Student: The target is a DUF3888 domain-containing protein from Bacillaceae: MKIFRVVILSAFITLTFPYYSVFAETNNIEEVQKDVILTLIVGNLNDAIVGHYGEYRNFHLFSVEILDFEQIKEGEFNFKIKVRVPTWEEPTNKQSLDTITLEISPFRSIVTDFTSKKM

The starting design is an 82-residue minibinder: DEDVEEFRRALERTFERLQREFPDDPERAYREFLRKAREVYRIAFDIFLELGDGEELSEELLAIGHVIEEALEEARRRARAQ

Folding the sequences together gives this model.
């Protein structure tokens, strides 16, 4: 049995019930803030991926997860963000789950860690 | 594939329902659709993590992601055309 059938059945409730729409609206501000962050760092994620593999890999922005972020030093605009990115290469469709750590400040954003697990 | 087309139609019907629910706010209809689509992907991803061992499950997750991306692109085009 293909995983598609399980996903479709499991997701049916999510796609059809208005309750998720009302509940999601209540939590929407934090989700939008995370999406703004992801939008701003997408270039850094692409650069990190090219730096690691030596070539571009694809990913869906909706699949990217912020695992953690923290302020490195209290009262300073210097932040550490840990992001999980399911990536794939074309035309092989070989996939990896890439975990990328960025250090972000007003003056620069740099990759401080890159780990990858084959999917 | 029948499963792929069934999933695609379910996404399409969901967006059309959101458009009817928010007829005067096409951006809100799109935002709600994006939220639901992301949640569906997370369900698929969690299933992959629990069962994940093998190229077939990995390829199915990739296919789910592609169908979702296509649905999001089509929804965005329809929302902007209003």
């Amino acid at each position: 049995m293909k995983i598609f059938r399980v996903v479709i059945l499991s997701a049916f409730i999510t796609l059809t019930f208005p309750y998720y729409s009302v509940f999601a609206e209540t939590n929407n501000i934090e989700e939008v803030q995370k999406d703004v962050i992801l939008t701003l760092i997408v270039g850094n994620l692409n650069d990190a991926i090219v730096g690691h593999y030596g070539e571009y890999r694809n990913f869906h922005l909706f699949s990217v997860e912020i695992l953690d972020f923290e302020q490195i030093k209290e009262g300073e605009f210097n932040f550490k963000i840990k992001v999980r990115v399911p990536t794939w290469e074309e035309p092989t469709n070989k996939q990896s789950l890439d975990t990328i750590t960025l250090e972000i400040s007003p003056f620069r954003s740099i990759v401080t860690d890159f780990t990858s697990k084959k999917m | 594939d029948e499963d792929v087309e069934e999933f695609r139609r379910a996404l399409e019907r969901t967006f059309e329902r959101l458009q009817r629910e928010f007829p005067d706010d096409p951006e809100r209809a799109y935002r709600e659709f994006l939220r639901k689509a992301r949640e569906v992907y997370r369900i698929a991803f969690d299933i992959f993590l629990e069962l994940g061992d093998g190229e077939e499950l990995s390829e199915e997750l990739l296919a789910i992601g592609h169908v979702i991306e296509e649905a999001l692109e089509e929804a965005r085009r329809r929302a902007r055309a209003q």

Where do they meet?

Tutor: The binder's three helices cover a hydrophobic target helix bearing Phe4, Val7 and Leu15, an acidic stretch from Glu25 to Asp35, the region around His60 and Phe62, and strands carrying Trp88, Gln95 and Leu97. All structures and binding changes here are computed, not measured, and reflect how a prediction model rates each variant's interface.

Student: What does Asp1→Lys/Val4→Ile/Glu39→Ile do?

Tutor: Binder Asp1 forms a salt bridge with target Lys2, while Val4 and Glu39 touch target Phe4 and Thr14, respectively. The step is predicted to weaken binding. Both isoleucines keep those contacts, but Lys1 has no steady partner, and binder Arg28 loses its bridge to target Glu25. Lost charge pairing may contribute, and the starting design stays.

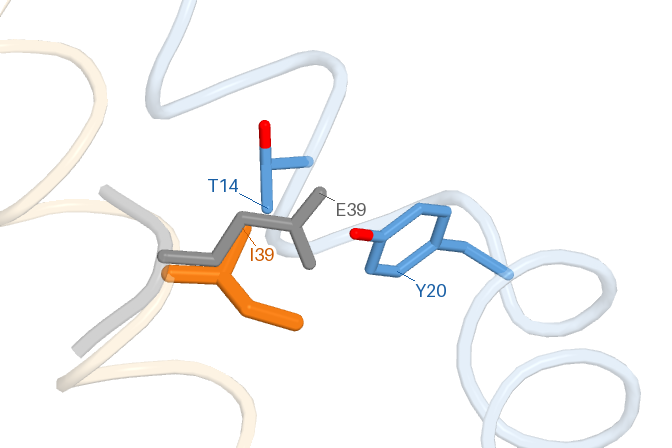
Glu39→Ile near target Thr14 and Tyr20, with the old side chain gray, the new one orange and target residues blue. In every panel, a dashed line is a polar contact in that particular model; the discussion ignores those that don't recur across predictions.

Student: And Phe45→Leu/Glu60→Tyr/Leu61→Asn?

Tutor: In helix 2, Phe45 lies against target Arg84 and Leu97. In helix 3, Glu60 contacts target Lys2, Ile3 and Phe4, and Leu61 grazes target Met119. Predicted affinity increases, making this the best design so far. Leu45 now meets Met119, Tyr60 rests on Phe4, and Asn61 hydrogen-bonds to target Gln95. An aromatic ring plausibly suits Phe4 better than a charge does, though this step cannot apportion the credit.

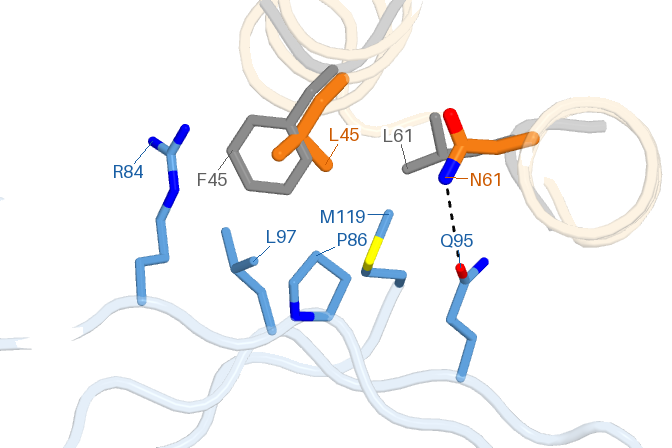
Phe45→Leu and Leu61→Asn with target Arg84, Leu97, Gln95 and Met119.

Student: Building on that, what about Leu57→Met?

Tutor: Leu57, in helix 3, touches target Ile3. Predicted binding hardly changes, so the mutation is not kept. Methionine makes the same contact, suggesting that either hydrophobic side chain serves.

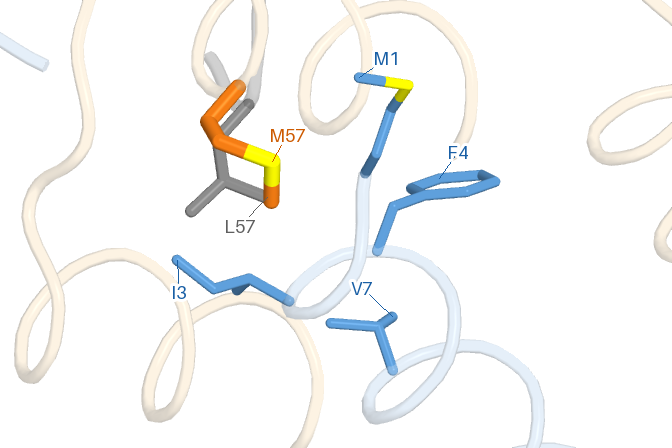
Leu57→Met beside target Ile3 and Phe4.

Student: What happens with Asn61→Leu?

Tutor: This removes the hydrogen bond to target Gln95 and restores the original residue. It is predicted to strengthen binding and becomes the best design so far. Leu61 only brushes target Gln95 and Met119, but binder Leu57 gains contact with target Phe4, and Tyr60 with target Ile8. Leucine favors helices more than asparagine does and may steady helix 3. The earlier gain therefore probably came from Leu45, Tyr60 or both.

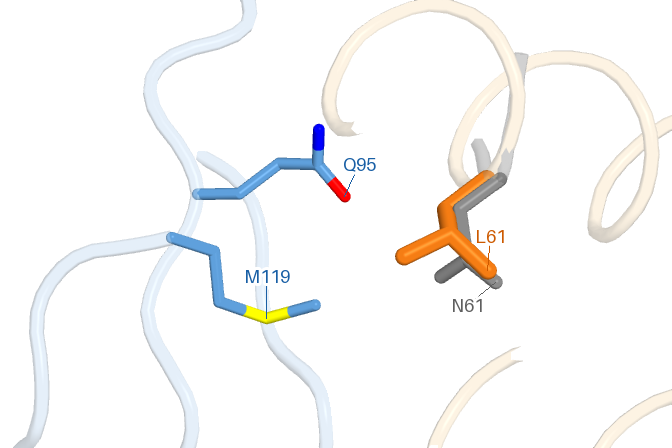
Asn61→Leu near target Gln95 and Met119.

Student: How does Ile43→Val/Leu49→Ile/Leu62→Ile fare?

Tutor: Ile43 has no steady target contact. Leu49 sits against target Leu97 and Lys117, and Leu62 against target Trp88, Asn93 and Gln95. Predicted affinity decreases sharply, and the set is dropped. Val43 scarcely reaches the target, Ile49 loses Lys117, and Ile62 loses Gln95. Binder Ser58 and His66 also lose hydrogen bonds. These replacements all branch next to the backbone, which may suit the helices and their packing less well.

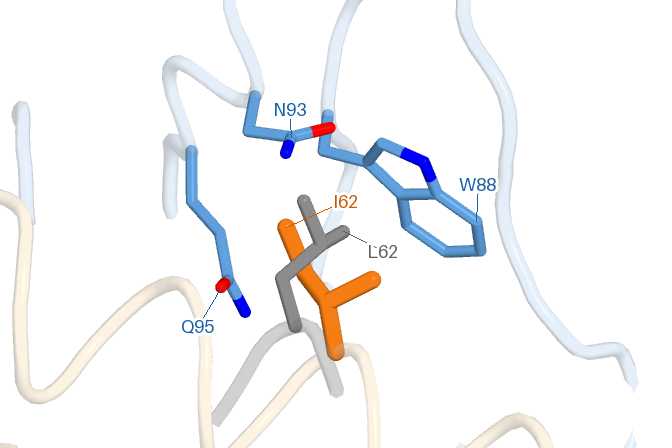
Leu62→Ile with target Trp88, Asn93 and Gln95.

Student: What about His66→Leu alone?

Tutor: His66, in helix 3, hydrogen-bonds to target His60 and leans on target Trp88. The variant is a much poorer predicted binder and is set aside. Leucine still touches Trp88 but cannot make the hydrogen bond, and other contacts, including binder Leu45 with target Leu97, disappear. Histidine probably fits by offering both a polar group and a flat ring.

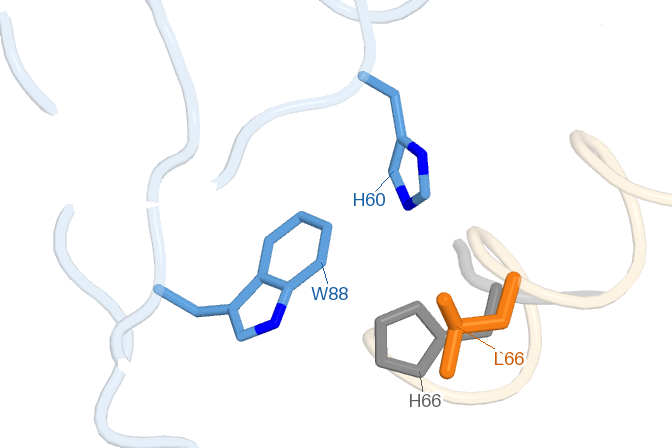
His66→Leu with target His60 and Trp88.

Student: And Arg35→Tyr/Val40→Lys/Ala44→Val?

Tutor: All are in helix 2. Arg35 touches target Ala24 and hydrogen-bonds to target Asn28, Val40 touches target Ala11, and Ala44 has no steady partner. Predicted affinity is about the same, so none is kept. The pose shifts, however: Tyr35 meets target Glu31, Lys40 reaches target Ile13, Thr16 and Phe17, and Val44 finds target Leu9 and Ile13. The new contacts may simply offset those lost.

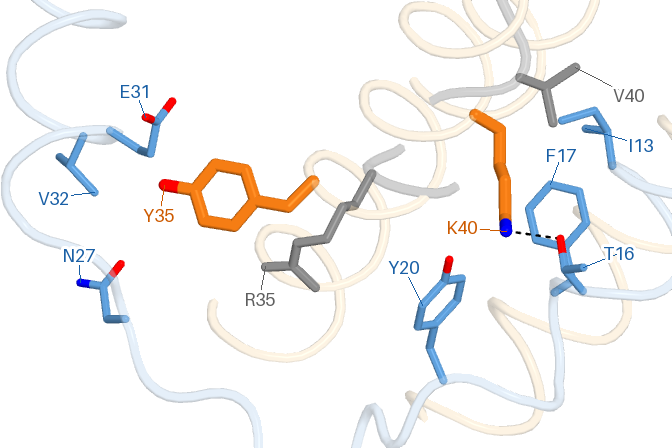
Val40→Lys and Arg35→Tyr with target Ile13, Thr16, Phe17 and Glu31.

Student: What comes of Leu34→Arg/Leu49→Glu/His66→Asn?

Tutor: Leu34 skims target Asp35 and Phe62, Leu49 contacts target Leu97 and Lys117, and His66 engages target His60 and Trp88. The combination is predicted to be harmful and is discarded. Yet Arg34 forms a salt bridge with Asp35, and Glu49 one with target Arg84. Asn66 keeps the hydrogen bond to His60 but loses Trp88. The added charge pairs apparently fail to make up for lost packing.

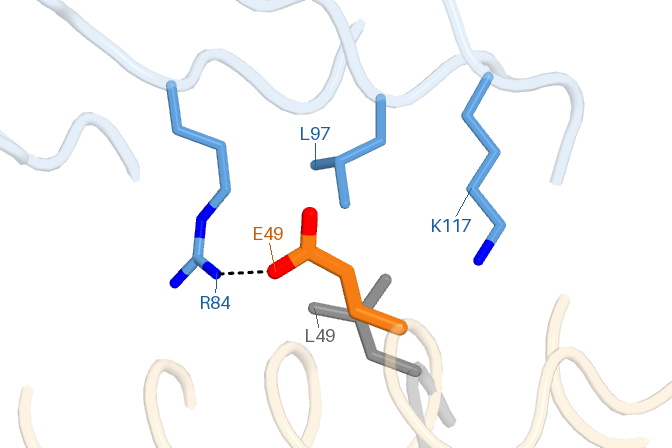
Leu49→Glu among target Arg84, Leu97 and Lys117.

Student: What does Phe48→Glu/Leu51→Ile/Ile68→Trp do?

Tutor: Phe48 rests on target Met119 and Ile68 on target Phe62, while Leu51 makes no lasting target contact. This step is predicted to weaken binding greatly and is not adopted. The model cannot place the binder reliably, so new contacts cannot be read. A charge beside methionine or crowding by tryptophan could be responsible, but both are guesses.

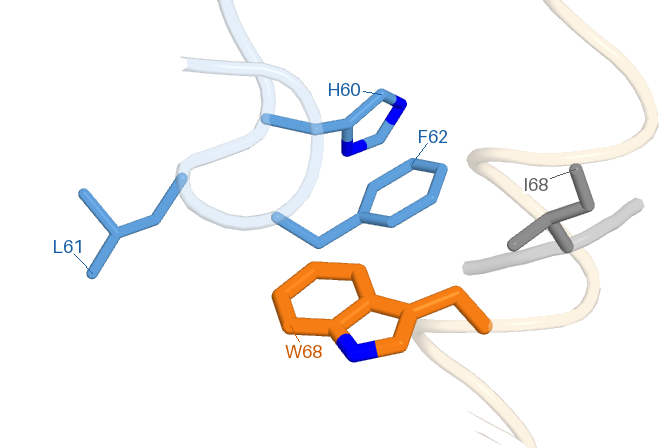
Ile68→Trp near target His60 and Phe62.

Student: And Glu59→Asp?

Tutor: Glu59, in helix 3, only grazes target Gln95. The mutation is predicted to be neutral and is left out. Aspartate keeps the charge and the marginal contact, so length seems to matter little here.

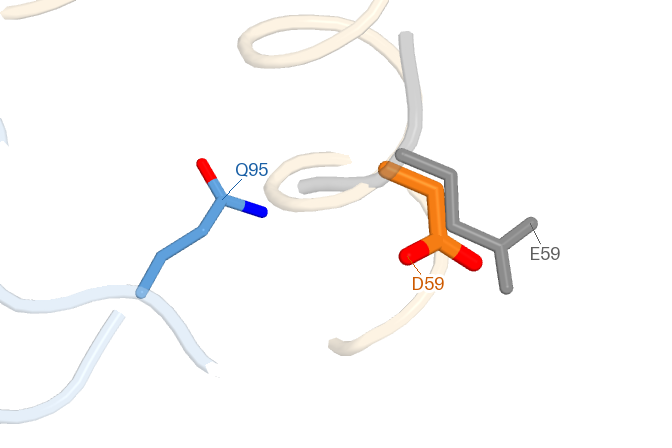
Glu59→Asp beside target Gln95.

Student: How about Phe48→Tyr/Glu56→Gln/Leu57→Glu?

Tutor: Phe48 contacts target Met119, Glu56 brushes target Lys2 and Phe4, and Leu57 lies on Phe4. Predicted binding stays roughly level, and the best design so far stands. Tyr48 keeps Met119 and adds Phe4, Gln56 touches target Met1, and Glu57 touches Met1 and Phe4. Binder Arg42 loses its salt bridge to target Glu65, so gains and losses may cancel. Position 57 evidently tolerates a charge in this combination.

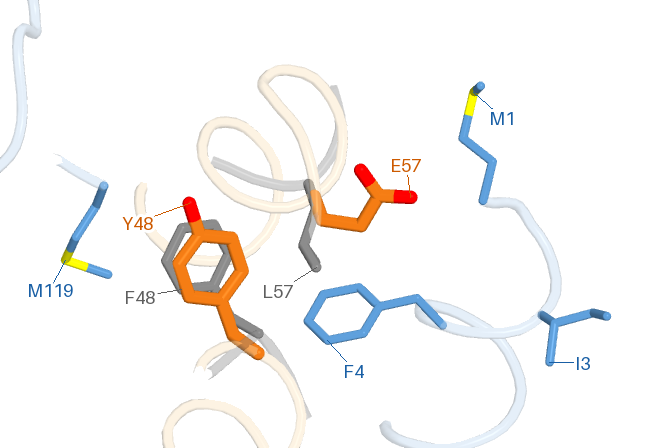
Phe48→Tyr and Leu57→Glu with target Met1, Phe4 and Met119.

Student: What about Arg35→Tyr/Ala37→Ile/Leu49→Val?

Tutor: Arg35 engages target Ala24 and Asn28, Ala37 has no regular partner, and Leu49 meets target Leu97 and Lys117. The result is a far poorer predicted binder, which is dropped. Tyr35 lies against target Asn28 and Glu31, Ile37 just reaches target Phe12, and Val49 nearly loses both partners. Binder Arg38 also loses its hydrogen bond to target Phe62's backbone. Tyr35 appeared earlier without a net penalty, so suspicion leans toward the shorter Val49 or bulkier Ile37.

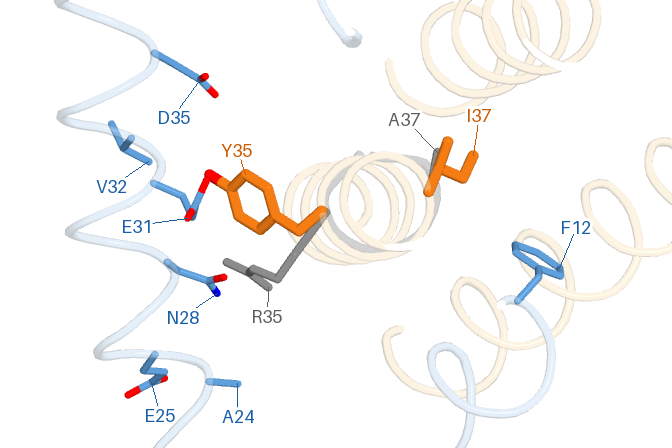
Arg35→Tyr and Ala37→Ile with target Phe12, Asn28 and Glu31.

Student: And Arg13→Gln/Glu39→Lys/Glu69→Asp?

Tutor: In the best design so far, neither Arg13 nor Glu39 steadily touches the target, while Glu69 contacts target His60. Predicted affinity decreases, so these are not kept. Gln13 remains unpartnered, Lys39 meets target Leu15, and Asp69 retains His60. Binder Arg38 again loses its backbone hydrogen bond, and Leu49 loses target Lys117, but the mutated residues' own contacts do not explain the decline.

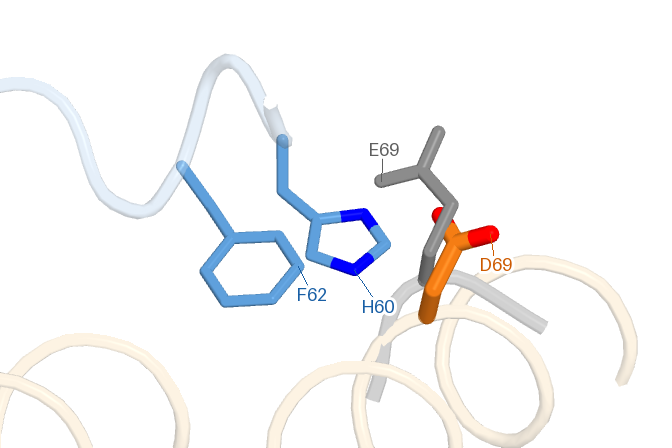
Glu69→Asp near target His60 and Phe62.

Student: What does Tyr41→Gln do?

Tutor: Tyr41, in helix 2, spans target Phe62, Ser63 and Pro86. The change is predicted to weaken binding, so tyrosine stays. Glutamine keeps Phe62 and Ser63 but loses Pro86. Aromatic rings pack well against proline, and a slimmer polar chain probably covers this patch less well.

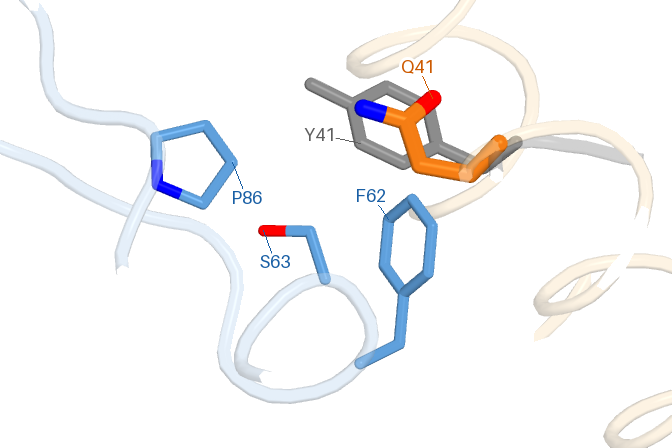
Tyr41→Gln with target Phe62, Ser63 and Pro86.

Student: And Arg17→Tyr/Phe48→Tyr/Glu56→Arg?

Tutor: Arg17, in helix 1, skims target Thr16, Phe48 lies on target Met119, and Glu56 lightly touches target Lys2 and Phe4. Together the mutations are predicted to be harmful and are left behind. Tyr48 holds Met119, but Tyr17 and Arg56 find no steady partners, and binder Leu45 slips off target Leu97. Since Tyr48 was tolerated in another combination, the other mutations are likelier causes, though none is isolated.

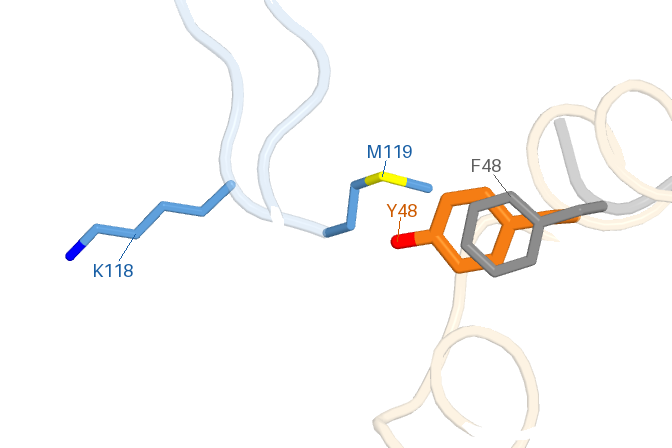
Phe48→Tyr beside target Lys118 and Met119.

Student: What happens with Val40→Ile/Leu49→Glu/Gly65→Ile?

Tutor: Val40 touches target Ala11, Leu49 contacts target Leu97 and Lys117, and Gly65 barely meets target His60 and Phe62. Predicted affinity falls steeply, and the set is discarded. Ile40 adds target Phe12 and Leu15, Glu49 forms salt bridges with target Arg84 and Lys117, and Ile65 presses on target Phe62 and Trp88. But the pose shifts, and binder Phe48 loses target Met119. Bulk in place of glycine may push the binder out of position.

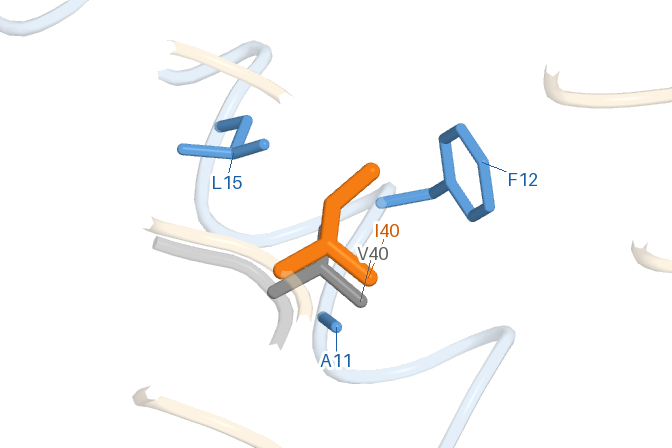
Val40→Ile with target Ala11, Phe12 and Leu15.

Student: And Arg38→Leu?

Tutor: Arg38, in helix 2, forms salt bridges with target Glu31 and Asp35 and hydrogen-bonds to target Phe62's backbone. The mutation is predicted to weaken binding greatly and is not kept. Leucine rests against Phe62 but makes none of those polar bonds. This acidic patch seems to need a long, positively charged partner.

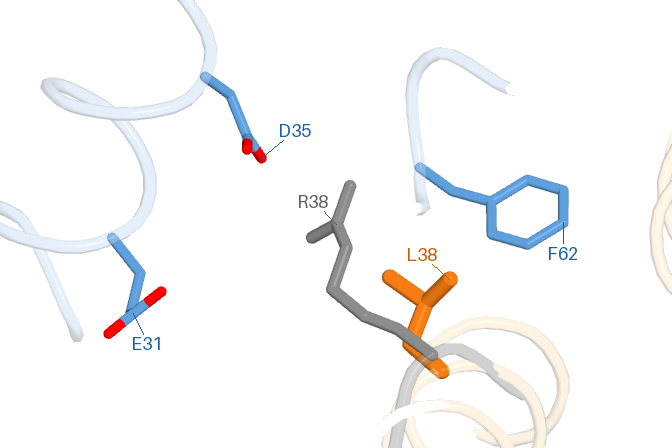
Arg38→Leu with target Glu31, Asp35 and Phe62.

Student: Which design is best overall?

Tutor: The one carrying Phe45→Leu/Glu60→Tyr, with Leu61 restored. It is a far better predicted binder than the start, with a confidently modelled interface: DEDVEEFRRALERTFERLQREFPDDPERAYREFLRKAREVYRIALDIFLELGDGEELSEYLLAIGHVIEEALEEARRRARAQ

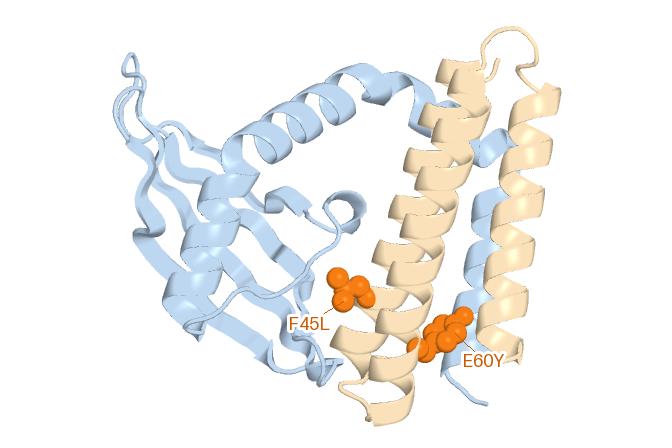
The final complex, with the target pale blue, the binder pale orange and side chains that differ from the start as orange spheres.

Student: So what does this target want from a binder?

Tutor: Single mutations give the clearest lessons. The predictions favor arginine at binder position 38, facing target Glu31 and Asp35; histidine at 66, engaging target His60 and Trp88; tyrosine at 41, covering target Phe62 and Pro86; and leucine over asparagine at 61.

Evidence from combinations is less certain. It favors Leu45 against target Leu97 together with Tyr60 against target Phe4 and Ile8, leucines at 49 and 62 on the target's strands, and an aromatic ring at 48 beside target Met119. Binder positions 57 and 59 look more forgiving.

The predictions argue against making 38 or 66 purely hydrophobic and, more tentatively, against adding bulk at 65 or 68 or trading Leu49's packing for salt bridges.